Mutating a nanobody against a PaaI family thioesterase

The target was a PaaI family thioesterase from Alphaproteobacteria.

Target sequence: MTNEEFVDLLNRHPQPCATTLGQTLITVDQEAGRALSTFVAKPEFCHSKIIVQGGFLTGMVDTVMTQALFAIMGLDFVVPTLELKVSFLAPANPGILRGEGEVLRHGKHIAFLEGTLFNEGGAKLVRASATVRIFPKPPRN

Starting nanobody, numbered sequentially like the target: DVQLQASGGGSVQAGGSLRLSCVASQNISIFKWMGWYRQVPGSQRERVALIYGSGTIYAGSVEGRFTISRDNAKNSIYLQMNNLKPEDSAVYYCRALTYSDYWGQGTQVTVSS

The predicted pose of the binder on its target:
Amino acid sequence: MTNEEFVDLLNRHPQPCATTLGQTLITVDQEAGRALSTFVAKPEFCHSKIIVQGGFLTGMVDTVMTQALFAIMGLDFVVPTLELKVSFLAPANPGILRGEGEVLRHGKHIAFLEGTLFNEGGAKLVRASATVRIFPKPPRN
Amino acid sequence: DVQLQASGGGSVQAGGSLRLSCVASQNISIFKWMGWYRQVPGSQRERVALIYGSGTIYAGSVEGRFTISRDNAKNSIYLQMNNLKPEDSAVYYCRALTYSDYWGQGTQVTVSS
């Protein structure tokens, strides 16, 4: 499957949380384990008039990091997050955000991920790292 | 490939109104979001309004004055611009995103004091 075919597949069949976060996958690198996405930071994500709550930004960066892992491994795995650290570098406002995710290392059972969110102008809003567990998907039915 | 055709620009006195239109060459239901951006010479394009599903986002400088809307049957989005100010003068571009990023050619809005 090409990088473009992988992007098309995920955008046609988004996870429910990706839909809520307004995610669009833009590019992947299946060899390096990288993903680039945009997100719609909606006004209802704000805890004040114009400041997006950190929890929604956390969900965005977690999603793009996980998509970078799926790019390397394929979609036949469940990858629950064991630990997630998020640094909030600047306030985020409603609008379009960009996210980058990268697999730092993965083995058979565990992966280490990093991610960054940017505003539309390119300023860094969030830096994150994650440790995830890797399981094969259960059989259907 | 998607083409976007923006129209409806023109010259108007401060306090006046204009309505911009953007017609897509494909069914606009395939886009995650569509929006209007504007640019003055020498500056970066800035987002004016965004529509995604039933939700909208506006730049603070236009909130309460501009309204973005969508008509899926006409494959179009619109920007109703009321109480125009000279600082609203710019080239206005429509934009749409699926998994590719599409821009219209722009339409000039000029507001005289």

All structures and binding effects described here come from computation, and none was measured.

Trial 1. The mutations S54G in CDR2 and Y99N in CDR3 improved predicted binding over the starting design. Binder position 54 had no lasting contact as serine or glycine. Y99 had only grazed the target around V7 and N11, whereas N99 hydrogen-bonded to target D8 and N11 and rested against N11. A compact amide may suit this polar patch better than a bulky ring, although the mutations were not tested separately. This variant became the template, the best design so far and the basis for further changes.

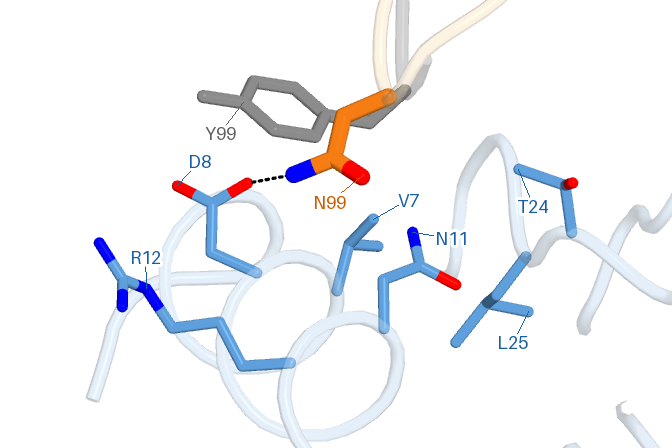
Y99N near target V7, D8, N11, R12, T24 and L25, with the old side chain gray, the new one orange and target residues blue. Here and below, any dashes link polar atoms that lie close in one sampled model; the text counts only contacts that most of the models share.

Trial 2. Predicted binding with Y52L in CDR2 and R95L in CDR3 worsened sharply, and the pair was dropped. In the template, binder Y52 lay against target V40 and K42, while R95 formed a salt bridge with target loop residue E120. The variant could not be placed reliably on the target. Leucine offers neither a flat ring nor a positive charge, so either loss, or both, could have been responsible.

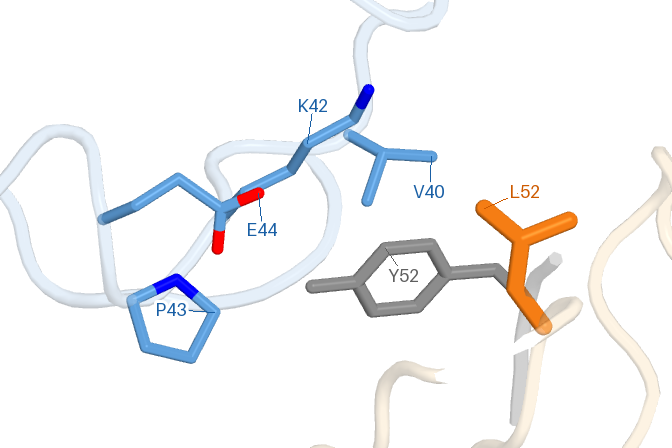
Y52L, laid onto the template's pose, with target V40, K42, P43 and E44.

Trial 3. When I57V in CDR2 and T98P in CDR3 were introduced, predicted binding declined, so the template was retained. Binder I57 had touched target P43, P94 and G95; the shorter valine reached only the prolines. Position 98 skimmed target T24 before and after, and binder L97 gained contact with target T38. The shorter reach at 57 or a proline-constrained CDR3 backbone might explain the decline.

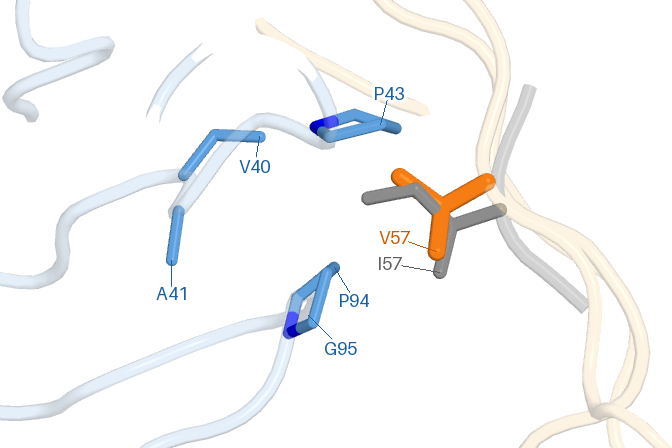
I57V with target V40, A41, P43, P94 and G95.

Trial 4. I57M was predicted to bind more weakly than the template and was set aside. Methionine met the same target residues as isoleucine, P43, P94 and G95, so the contacts did not account for the difference. Possibly the stiffer, branched isoleucine fitted these proline rings at a lower cost in conformational freedom.

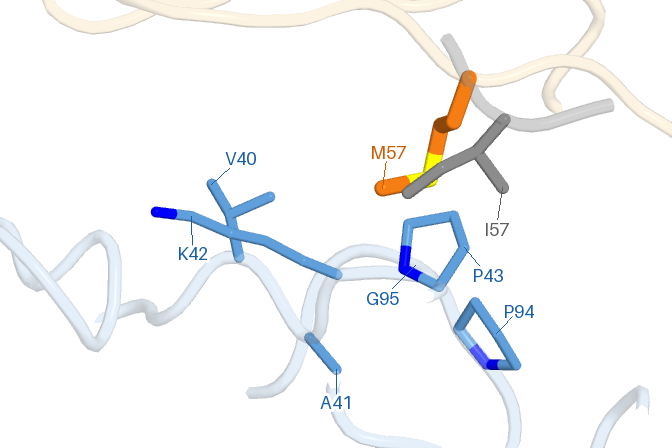
I57M with target V40, A41, K42, P43, P94 and G95.

Trial 5. For L97T in CDR3, modelled binding deteriorated relative to the template, and leucine stayed. Binder L97 had leaned on T24 in a target strand, while threonine held no persistent contact. The smaller, more polar side chain probably lacked the reach and nonpolar area to cover this surface.

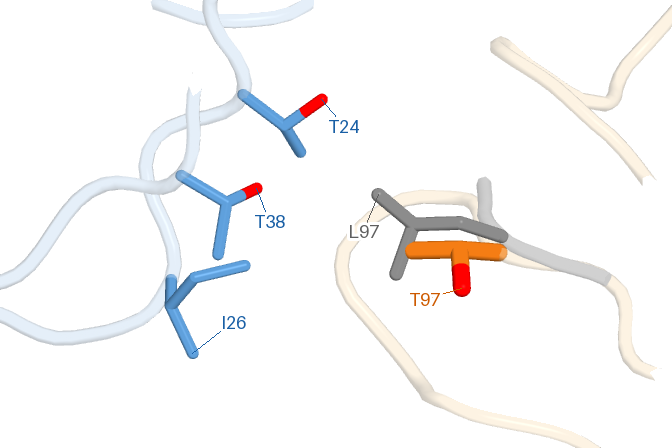
L97T with target T24, I26 and T38.

Trial 6. Predicted binding with L50R in CDR2 fell steeply, leaving the template unchanged. Binder L50 had made a hydrophobic contact with target strand residue I96, and the arginine variant had no dependable binding geometry. A long, charged side chain was probably hard to accommodate against isoleucine, which cannot replace the water that a charge gives up on burial.

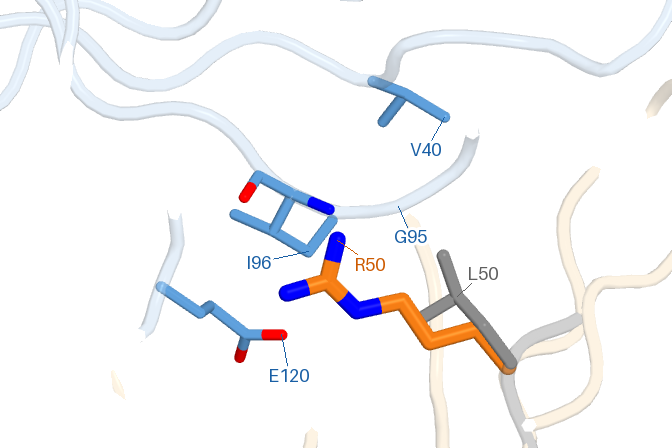
L50R, laid onto the template's pose, with target V40, G95, I96 and E120.

Trial 7. When Y52L and I57V were introduced together, predicted binding declined greatly, and neither was kept. The template's Y52 covered target V40 and K42, and its I57 met P43, P94 and G95, but no convincing arrangement emerged for the variant. Both mutations removed bulk from the same part of CDR2. Y52L had now featured in two severe losses, which cast suspicion on it without isolating its effect.

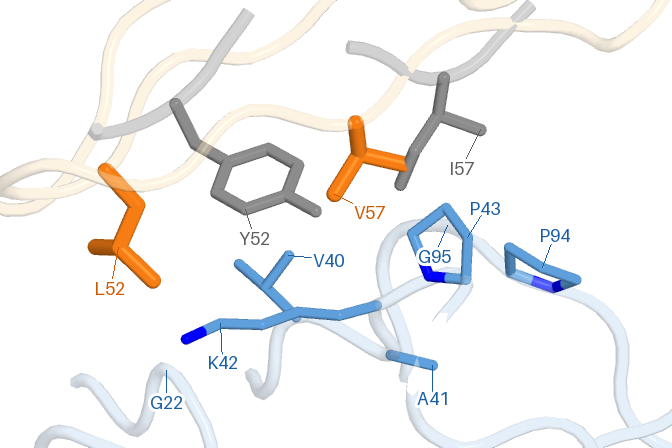
I57V and Y52L with target G22, V40, A41, K42, P43, P94 and G95.

Trial 8. S100R in CDR3 was predicted to bind more strongly than the template and replaced it. Neither serine nor arginine made a sustained contact with the target, so direct contacts offered no explanation. An effect on loop conformation or longer-range electrostatics was conceivable but not demonstrated.

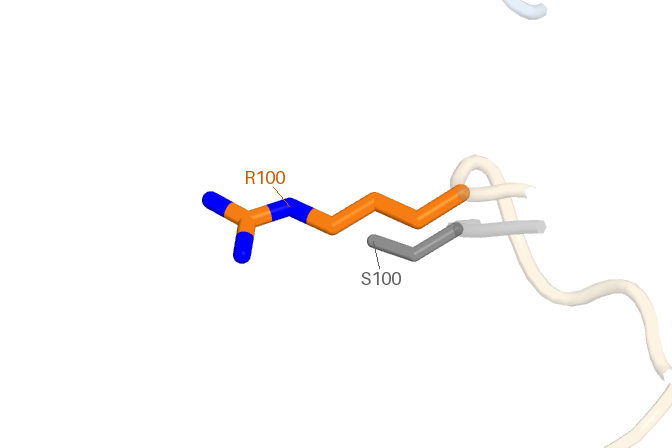
S100R, with no target residue close enough to be drawn.

Trial 9. For L50D, modelled binding deteriorated severely relative to the new template, and the mutation was discarded. Where binder L50 had rested on target I96, aspartate left the complex without a trustworthy model. Its short side chain would hold a carboxylate close to a nonpolar surface. Together with the arginine result, this suggested that charge of either sign was unwelcome.

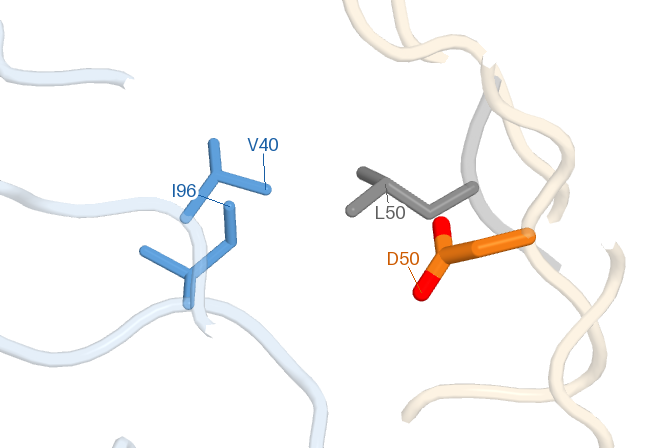
L50D with target V40 and I96.

Trial 10. Predicted binding with L50E also worsened greatly, and the template stood. Again the leucine that met target I96 was replaced, and the binder's placement became uncertain. Glutamate's extra methylene brought no rescue, suggesting that the difficulty lay in burying a charge more than in the shortness of aspartate.

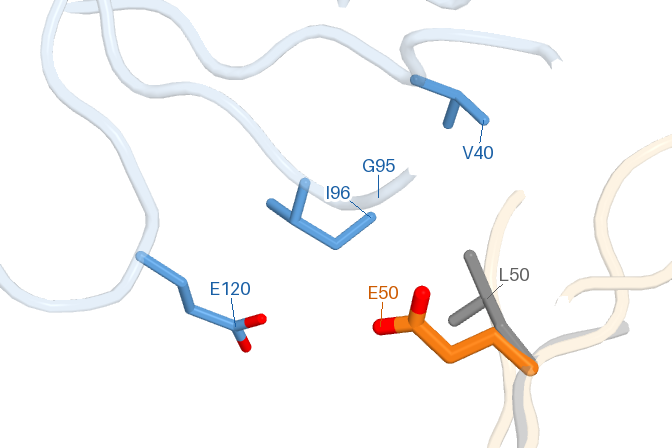
L50E, laid onto the template's pose, with target V40, G95, I96 and E120.

Trial 11. When I57L and N99A were introduced, predicted binding declined, and the pair was not carried forward. Leucine preserved the contacts with target P43 and P94 that I57 made in this template. Binder N99 had touched target V7 and hydrogen-bonded to D8, whereas alanine merely brushed the area; L97 meanwhile gained contact with target T38. The lost hydrogen bond was a plausible cause, but the altered branching at 57 could also have contributed.

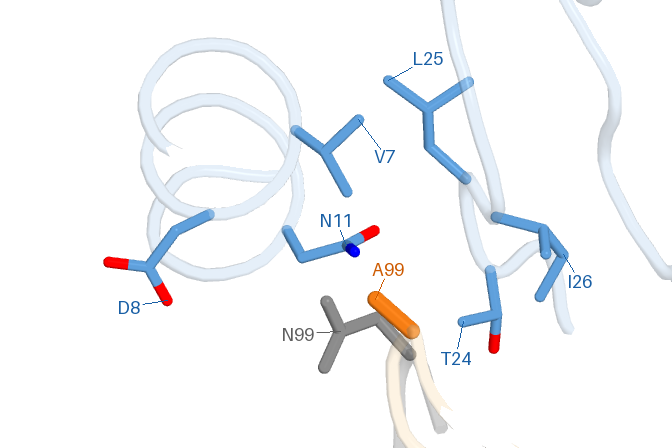
N99A with target V7, D8, N11, T24, L25 and I26.

Trial 12. Y52F was predicted to bind far more weakly than the template, so tyrosine stayed. Phenylalanine still lay against target V40 and K42, and the contacts therefore did not explain the large loss. The only chemical difference was the hydroxyl, which implied that this group mattered, although no hydrogen bond from it to the target had been identified.

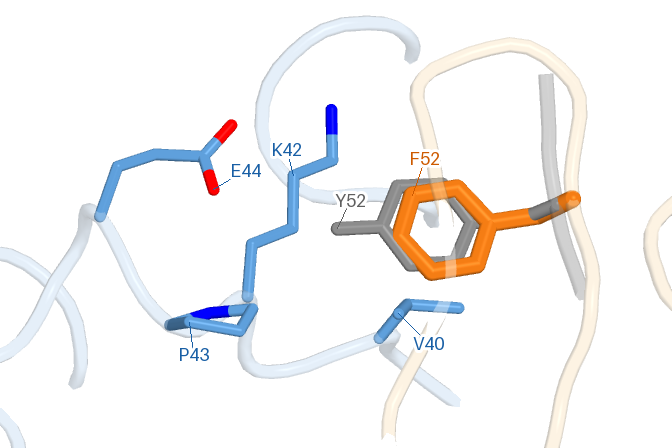
Y52F with target V40, K42, P43 and E44.

Trial 13. For L97F, modelled binding improved relative to the template, and the mutation was adopted. Phenylalanine met target strand residues T24 and I26, as leucine had in that template. Elsewhere, binder K32 lost its contact with target T24, and N99 its contact with V7. The broader ring may have covered the strand well enough to outweigh these losses, consistent with the poorer showing of the small threonine.

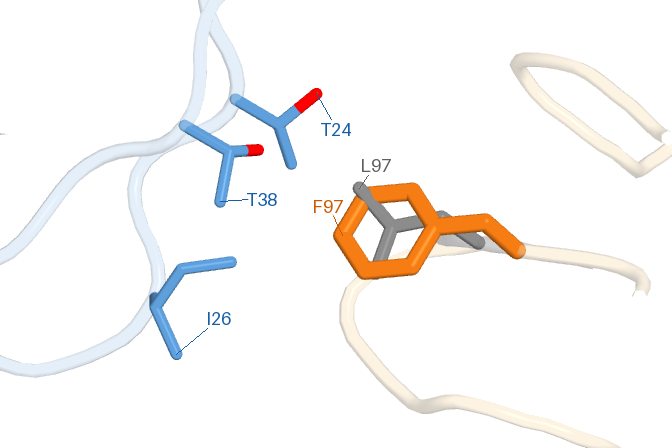
L97F with target T24, I26 and T38.

Trial 14. Predicted binding with Y52I worsened, and the L97F template was retained. Isoleucine kept the contact with target V40 but no longer reached K42, whose long side chain offers a flat ring something to lie along. The decline was milder than with phenylalanine, which had kept both contacts, so reach alone could not explain this position. Every replacement tried here lacked tyrosine's combination of ring and hydroxyl.

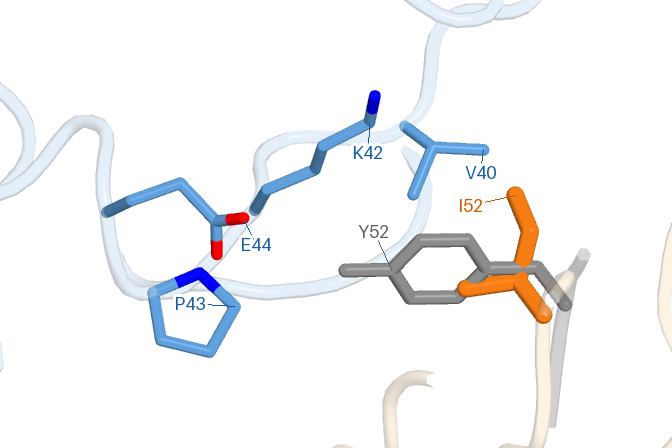
Y52I with target V40, K42, P43 and E44.

Trial 15. When L50F was introduced, predicted binding declined, and leucine remained. Phenylalanine kept the contact with target I96 and extended to V40 and G95, yet the wider footprint brought no benefit. The loss was smaller than with the charged residues, suggesting a site that preferred nonpolar side chains but fitted leucine better than a rigid ring.

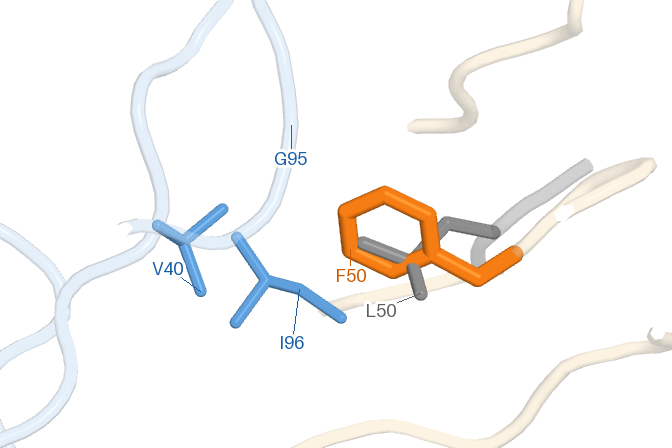
L50F with target V40, G95 and I96.

The best design was that of trial 13, carrying S54G, L97F, Y99N and S100R. Its predicted binding was far better than that of the starting nanobody, and its interface was modelled with confidence.

Final sequence: DVQLQASGGGSVQAGGSLRLSCVASQNISIFKWMGWYRQVPGSQRERVALIYGGGTIYAGSVEGRFTISRDNAKNSIYLQMNNLKPEDSAVYYCRAFTNRDYWGQGTQVTVSS

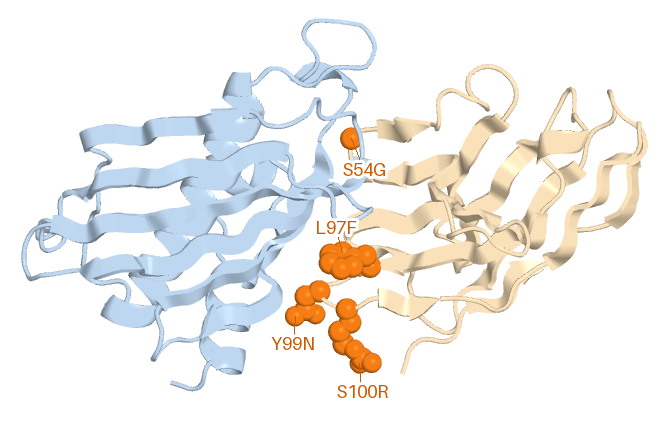
The final complex, with the target pale blue, the binder pale orange and side chains that differ from the start as orange spheres.

Against this target, the predictions favored close nonpolar coverage of the strands and neighboring prolines. Binder W33 and L50 met target I96, Y52 lay against V40 and K42, I57 met P43 and P94, and F97 covered T24 and I26. Target E120 provided a polar anchor, forming salt bridges with binder R47 and R95 and a hydrogen bond with Y37, while R47 also hydrogen-bonded to the backbone of target P94. These polar residues and W33 were never mutated singly, so the case for keeping them rested mainly on their contacts.

The favored side chains were a medium-sized aliphatic at binder position 50, tyrosine with its hydroxyl at 52, isoleucine at 57 and a large hydrophobic ring at 97. R100 helped for reasons the contacts did not reveal. G54 and N99 were supported only as a pair, and neither was among the final design's steady contacts. The predictions weighed most heavily against a charge at 50 and phenylalanine at 52, and also against phenylalanine at 50, isoleucine at 52, methionine at 57 and a small polar residue such as threonine at 97.